# Nanobody replacements against an EthD family reductase

The target is an EthD family reductase from Bacillus sp. EB106-08-02-XG196, possibly a single domain of it. The site is mostly helical, with contributions from a strand and nearby loops.

Target sequence: MAKMVIMYEEPTDKEKFDQHYFDVHVPLGRKIPNIIKDSVHRVVDSQNTNLNFYLMTILEFENMEKLQEAFANPKQNK

Starting nanobody (VHH): QVQLQESGGGLVQPGGSLRLSCAASGTLVGNTDMGWYRQAPGKERELVASILIYGVTDYAESVEGRFTISRDNVKNTLYLQMNSLKPEDTAMYYCRDYFKDSWGQGTQVTVSS

All structures and binding outcomes here are computed, and none is measured. Numbering runs sequentially along each chain rather than by an antibody scheme.

At the start, the binder's CDR1 loop meets target H20 and H25. CDR2 spans from target I6 and Y8 to L28, K31, I32 and F71, while CDR3 lies near target Y8, K16, F17 and H20. Each candidate makes replacements in the current lead, the best binder so far, and is compared with it.

## 1. L52Q and Y54K

With L52Q and Y54K in CDR2, predicted affinity falls. In the current lead, L52 rests against target H25 and L28, and Y54 against H25, I32 and F71. The candidate cannot be placed reliably, but polar side chains plausibly suit this largely nonpolar patch less well.

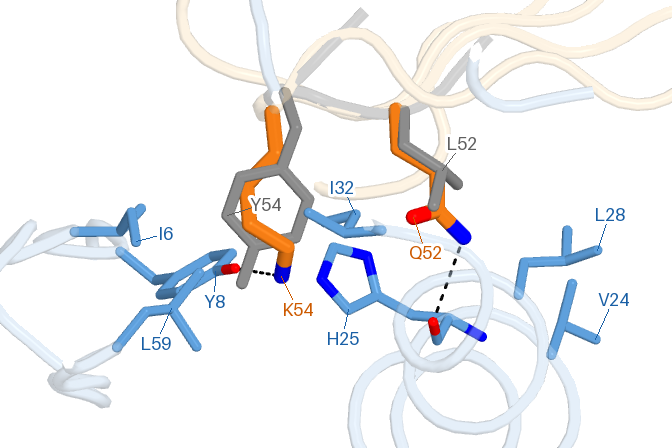
Y54K and L52Q near target H25, L28 and I32, with old side chains gray, new ones orange and target residues blue. Only one of the repeated predictions is pictured each time, with dashes for its possible hydrogen bonds; the discussion ignores those that don't recur across predictions.

## 2. D33Y and V56W

D33Y in CDR1 accompanies V56W in CDR2, and predicted affinity falls sharply. Binder D33 hydrogen-bonds to target H20 and H25, while V56 touches K31 and I32. Tyrosine may be too bulky to bridge the histidines, though the new contacts are uncertain.

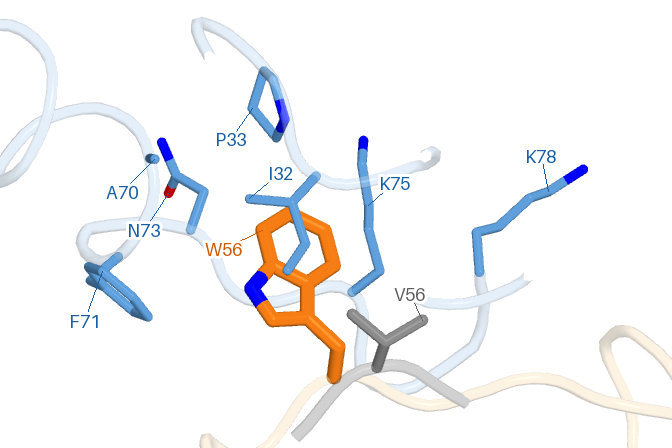
V56W near target I32, P33, A70 and F71.

## 3. I53Y and Y98T

Predicted affinity falls with I53Y in CDR2 and Y98T in CDR3. Binder I53 meets the target strand at I6 and Y8, and Y98 lies against H20. No dependable arrangement emerges, so crowding at the strand is only a possibility.

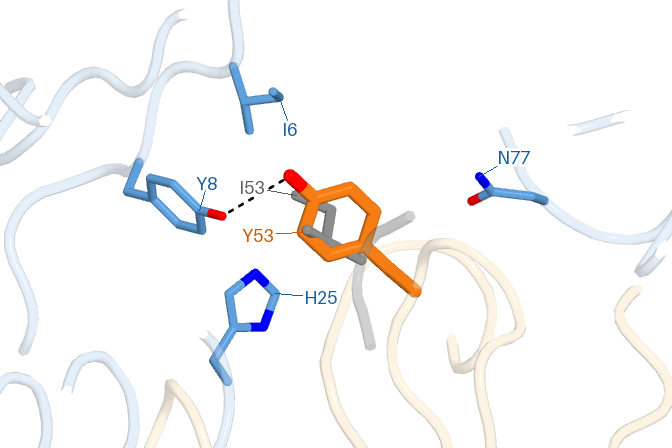
I53Y near target I6, Y8 and H25.

## 4. L52E, Y98R and K100Y

This candidate combines L52E, Y98R and K100Y, and its predicted affinity falls steeply. Binder K100, in CDR3, starts with hydrogen bonds to target T12 and the E10 backbone. Their fate is unresolved, as is that of the Y98 contact with target H20. A charged glutamate beside target L28 is probably costly to bury.

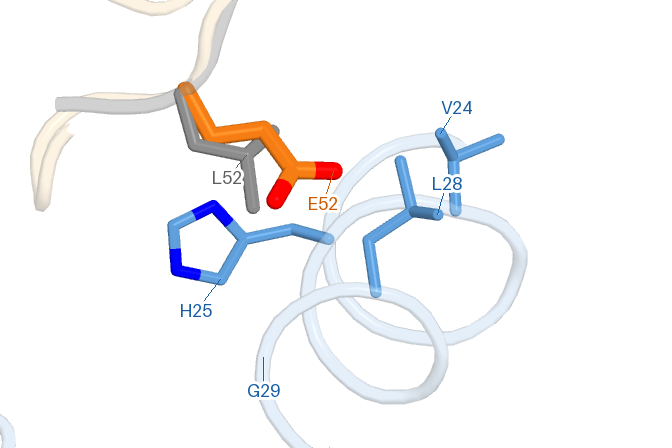
L52E laid onto the earlier design's pose, near target V24, H25 and L28.

## 5. S50Y, I53H and Y54N

The CDR2 replacements S50Y, I53H and Y54N bring a large fall in predicted affinity. Binder S50 only grazes target L28, whereas I53 and Y54 cover I6, Y8, H25, I32 and F71. The candidate's placement is unclear, but losing hydrophobic cover could explain the result.

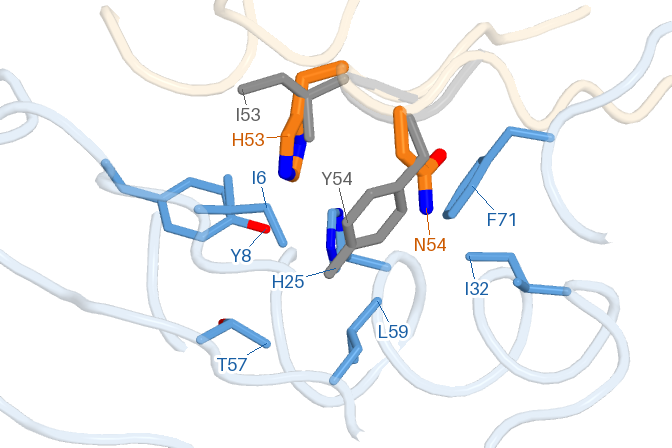
Y54N and I53H overlaid on the earlier design's pose, near target I6, Y8, I32 and F71.

## 6. D33N and F99Y

Under D33N and F99Y, predicted affinity falls sharply. Binder F99, in CDR3, sits among target Y8, F17 and H20 and shares a backbone hydrogen bond with T12. Tyrosine adds a hydroxyl to this aromatic cluster, and asparagine removes the charge beside target H20 and H25. Either might matter, and there is no trustworthy structure to decide between them.

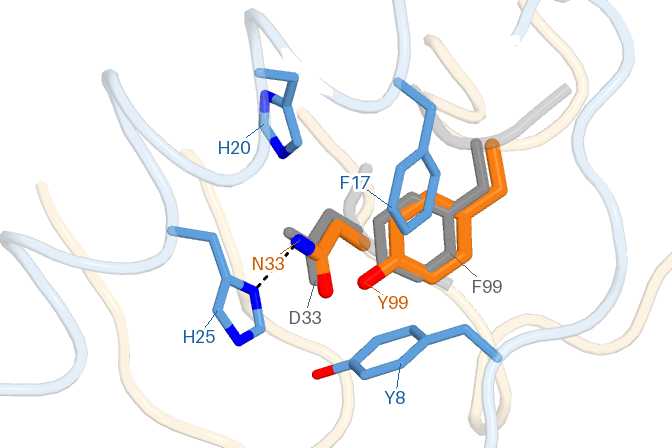
F99Y and D33N among target Y8, F17, H20 and H25.

## 7. Y54S and D58G

Y54S and D58G shorten two CDR2 side chains, and predicted affinity falls. Binder D58 leans on target L28 and forms a salt bridge with K31. The new geometry is uncertain, but glycine cannot make that bridge, and serine is unlikely to span target H25, I32 and F71.

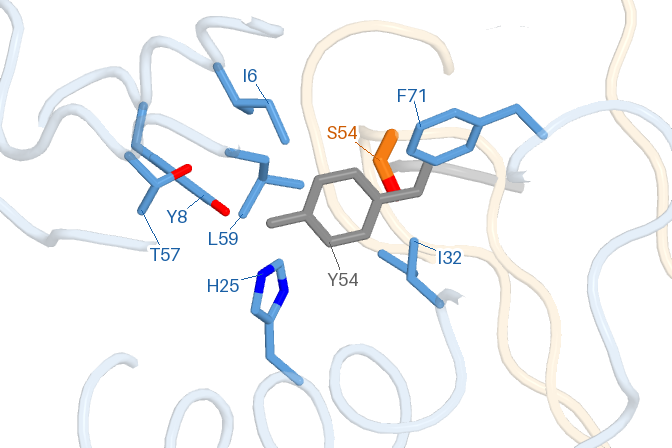
Y54S near target H25, I32 and F71.

## 8. D58N, F99M and D101E

Predicted affinity falls for D58N, F99M and D101E. The binder loses the charge facing target K31 and the ring facing Y8 and F17. In CDR3, D101 pairs with target K16 but lies near the like-charged D13, a conflict glutamate would presumably retain. The candidate's own contacts cannot be assigned.

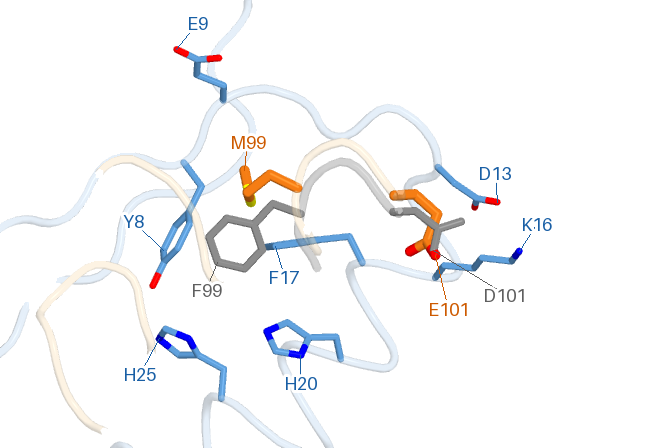
F99M and D101E near target Y8, D13, K16 and F17.

## 9. S50T, V56W and D101Q

With S50T, V56W and D101Q, predicted affinity rises, and this candidate displaces the starting design as the current lead. Binder T50 settles against target L28, and W56 keeps K31 and I32 while adding P33 and F71. Q101 still touches target K16, shedding both the salt bridge and the like-charge pairing with D13. Binder K100 loses its backbone hydrogen bond to target T12.

Broader nonpolar contact and less repulsion probably outweigh the losses. Since tryptophan is accommodated here, D33Y looks the likelier problem in candidate 2.

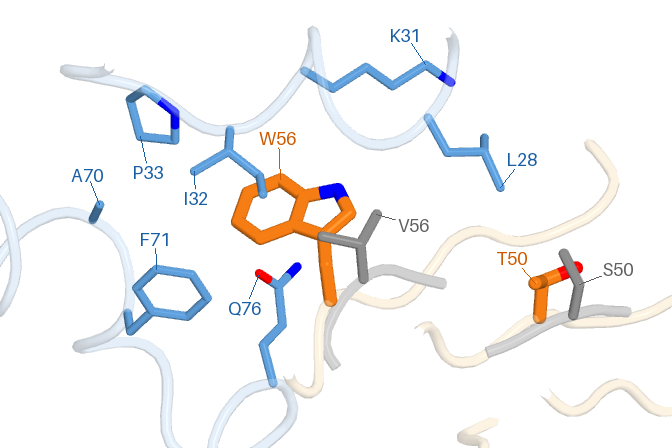
V56W and S50T near target L28, K31, I32, P33 and F71.

## 10. T50D and T57V

T50D and T57V in CDR2 produce a steep fall in predicted affinity. Binder T50 contacts target L28, while T57 only brushes Q76. Without a reliable complex, a charge pressed against leucine is a reasonable suspect, though an unproven one.

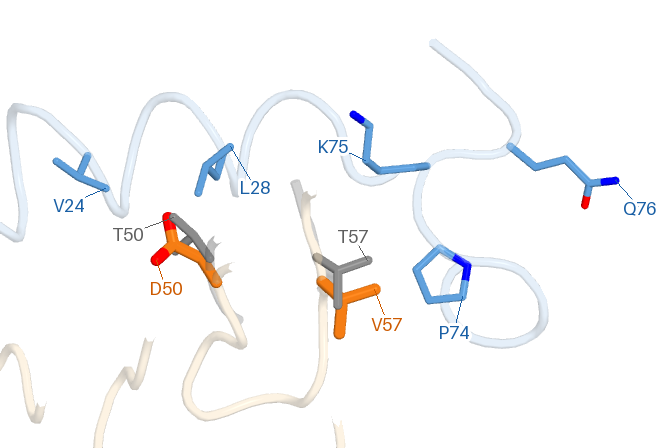
T57V and T50D near target V24, L28 and Q76.

## 11. Y54V, G55N and F99G

When Y54V, G55N and F99G are combined, predicted affinity falls. Binder V54 retains target M4, I6 and F71 but loses I32 and H25, including tyrosine's hydrogen bond to H25. G99 gains a backbone hydrogen bond with target T12 but gives up Y8, F17 and H20. Position 55 skims target Q76 either way, so the missing rings are the likelier cause.

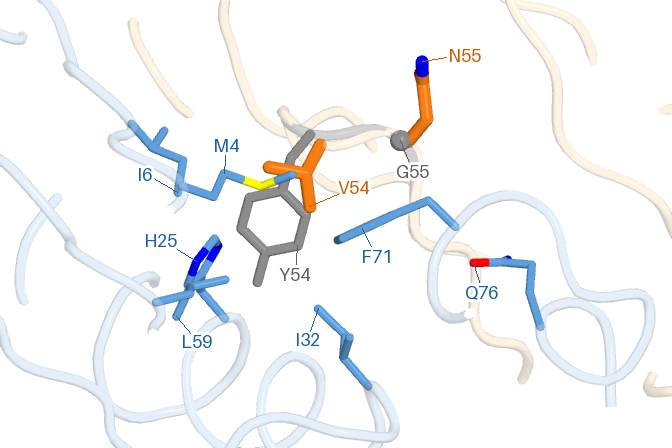
Y54V and G55N near target M4, I6, H25, F71 and Q76.

## 12. I53L, D58Y and Y98W

Predicted affinity falls with I53L, D58Y and Y98W. Binder L53 leaves target I6 and Y8 and scarcely reaches H25. Y58 contacts target L28, K31 and N77 and hydrogen-bonds to the L28 backbone, but the salt bridge is gone. W98 adds target V24, while binder W56 trades K31 for P74. The gains apparently fail to repay the lost strand contacts and charge pair.

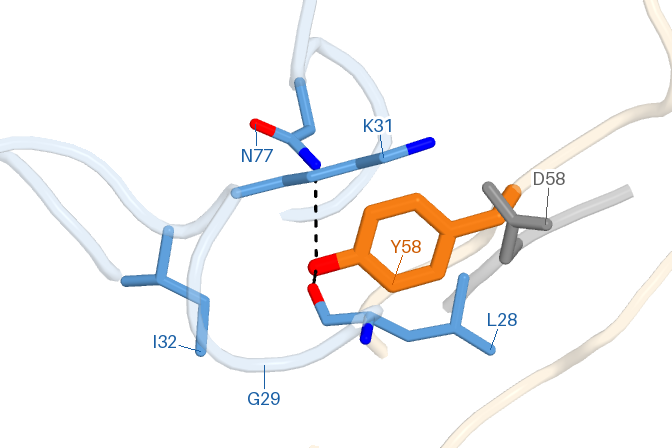
D58Y near target L28, K31 and N77.

## 13. G55R and Y98L

G55R and Y98L come together, and predicted affinity rises, so both are carried forward. Binder R55 only grazes target Q76, as glycine does, and L98 keeps the H20 contact. The gains appear elsewhere: F99 reaches target Y21, and Q101 hydrogen-bonds to target Q19 and the K16 backbone. A smaller residue at 98 may let CDR3 settle closer, although its effect is not isolated.

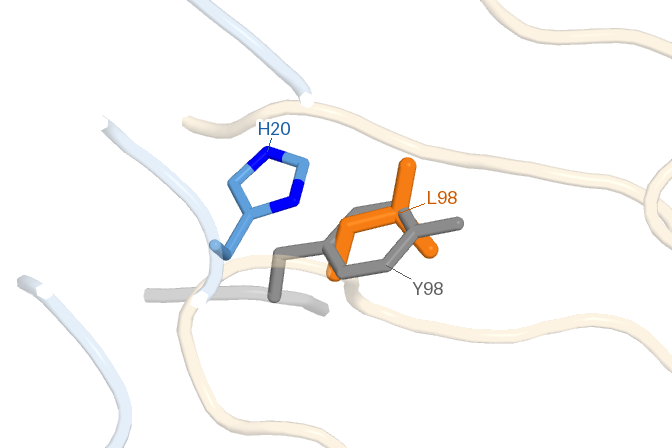
Y98L beside target H20.

## 14. L52Y, I53M and R55E

After L52Y, I53M and R55E, predicted affinity falls sharply. The binder shifts: position 52 exchanges target H25 for H20 and V24, position 53 exchanges Y8 for I6 and H25, and E55 meets K75. Binder T50 loses target L28, and Y54 loses M4 and I6. Despite new helix contacts from binder Y54, W56 and F99, the rearrangement seems to unseat CDR2.

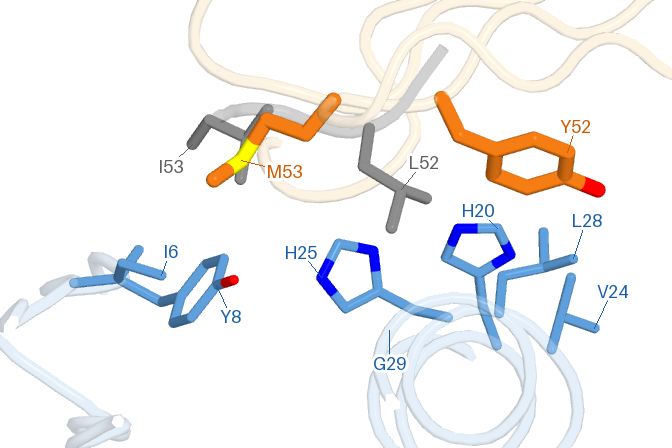
L52Y and I53M near target I6, Y8, H20, V24 and H25.

## 15. Y59F and L98G

Predicted affinity rises with Y59F in CDR2 and L98G in CDR3, and both enter the current lead. Binder G98 replaces a side-chain contact with a backbone hydrogen bond to target H20, and F99 adds H25. Position 59 gives up a faint touch on target N77, and W56 loses Q76. Glycine may help the backbone approach the helix, though F59 could contribute indirectly.

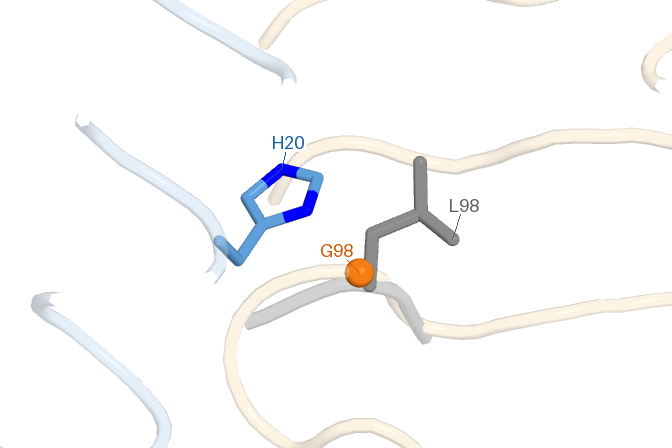
L98G beside target H20.

## 16. T50Y and R55P

For T50Y with R55P, predicted affinity falls. Binder Y50 extends from target L28 to H20 and V24, and P55 brushes F71 where arginine has no stable partner. Target K75 gains a salt bridge with binder D58 and a contact with F59. These added contacts do not explain the fall, though proline might strain CDR2.

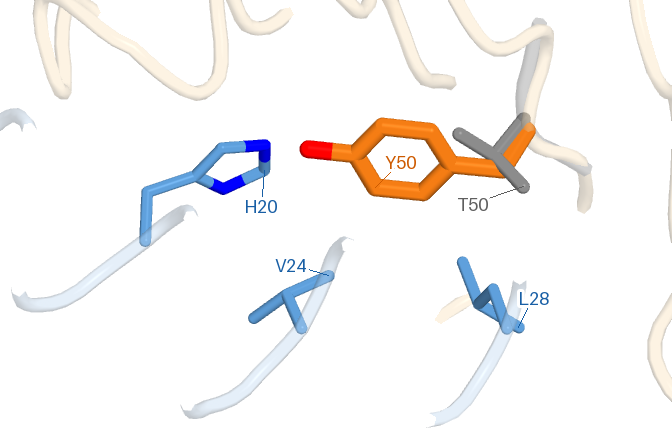
T50Y near target H20, V24 and L28.

## 17. D33H, R55Y and F99S

D33H, R55Y and F99S give a large fall in predicted affinity. Binder R55 has no lasting contact to lose, but D33 bonds to both target histidines, and F99 now touches Y8, F17, H20, Y21 and H25. Disrupting these two anchors is a plausible cause, although the candidate has no credible placement.

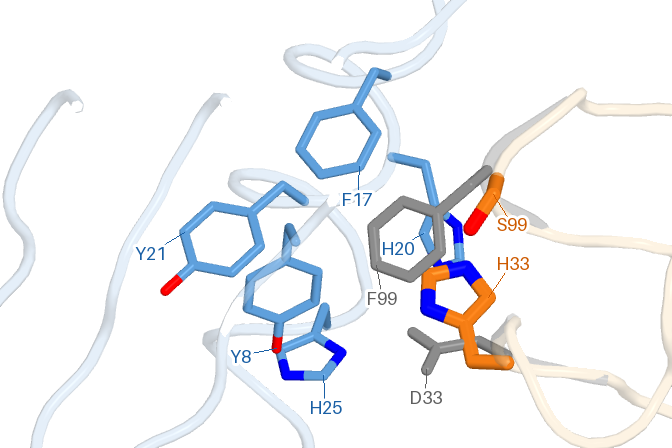
F99S and D33H laid onto the earlier design's pose, among target Y8, F17, H20, Y21 and H25.

## 18. T50V, R96L and Q101Y

Predicted affinity falls steeply under T50V, R96L and Q101Y. Binder Y101 stays against target K16 but lacks glutamine's hydrogen bonds to Q19 and the K16 backbone. V50 moves from target L28 to V24, CDR3 position 96 loses a marginal touch on H20, and I53 loses Y8. The cost may be spread over both loops.

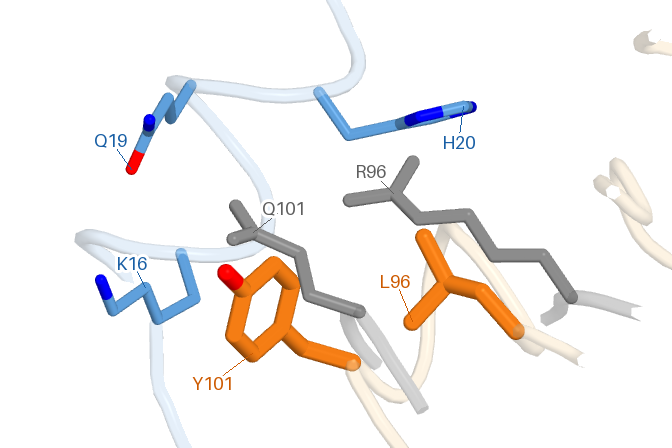
Q101Y and R96L near target K16, Q19 and H20.

## 19. L52F and G98D

With L52F and G98D, predicted affinity falls sharply. Binder F52 keeps target H25 and L28 and adds G29, but T50 loses L28. D98 touches target H20 without glycine's backbone hydrogen bond. Extra bulk at either position may disturb the close fit.

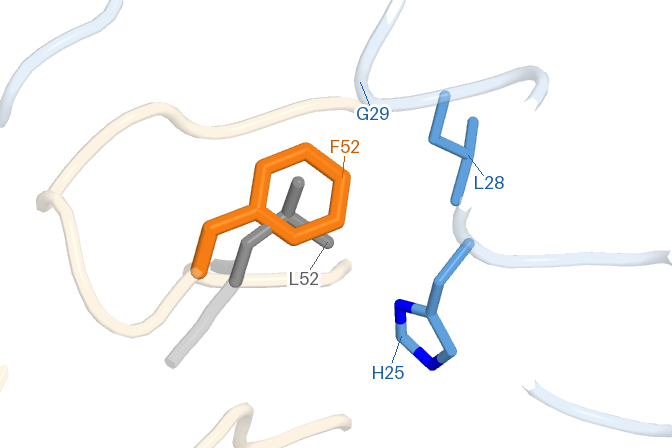
L52F near target H25, L28 and G29.

## The final design and what the target favors

Candidate 15 is the best overall, with predicted affinity far above the start and an interface modelled with moderate confidence. It carries S50T, G55R, V56W, Y59F, Y98G and D101Q.

Final sequence: QVQLQESGGGLVQPGGSLRLSCAASGTLVGNTDMGWYRQAPGKERELVATILIYRWTDFAESVEGRFTISRDNVKNTLYLQMNSLKPEDTAMYYCRDGFKQSWGQGTQVTVSS

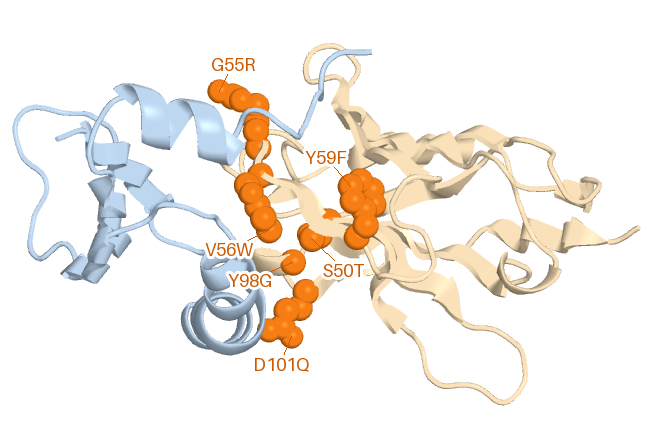
The whole final complex, with the target pale blue, the binder pale orange and side chains that differ from the start as orange spheres.

Every candidate changes several residues, so preferences at single positions are inferences. The predictions favor a hydrophobic CDR2 face: binder L52 against target H25 and L28, I53 against Y8, Y54 reaching M4, I6, I32 and F71 while bonding to H25, and W56 covering K31, I32 and F71. A compact T50 suits target L28. Aspartates supply polar anchors, with binder D33 at target H20 and H25 and binder D58 at K31.

In CDR3, the predictions favor phenylalanine at 99 within the target's aromatic cluster, glycine at 98 for a backbone bond to target H20, and neutral glutamine at 101 for bonds to target K16 and Q19. Binder R55 and F59 make no steady contact. The predictions argue against putting acids at 50 or 52, enlarging 52, removing the rings at 54 or 99, or giving up the aspartates at 33 and 58.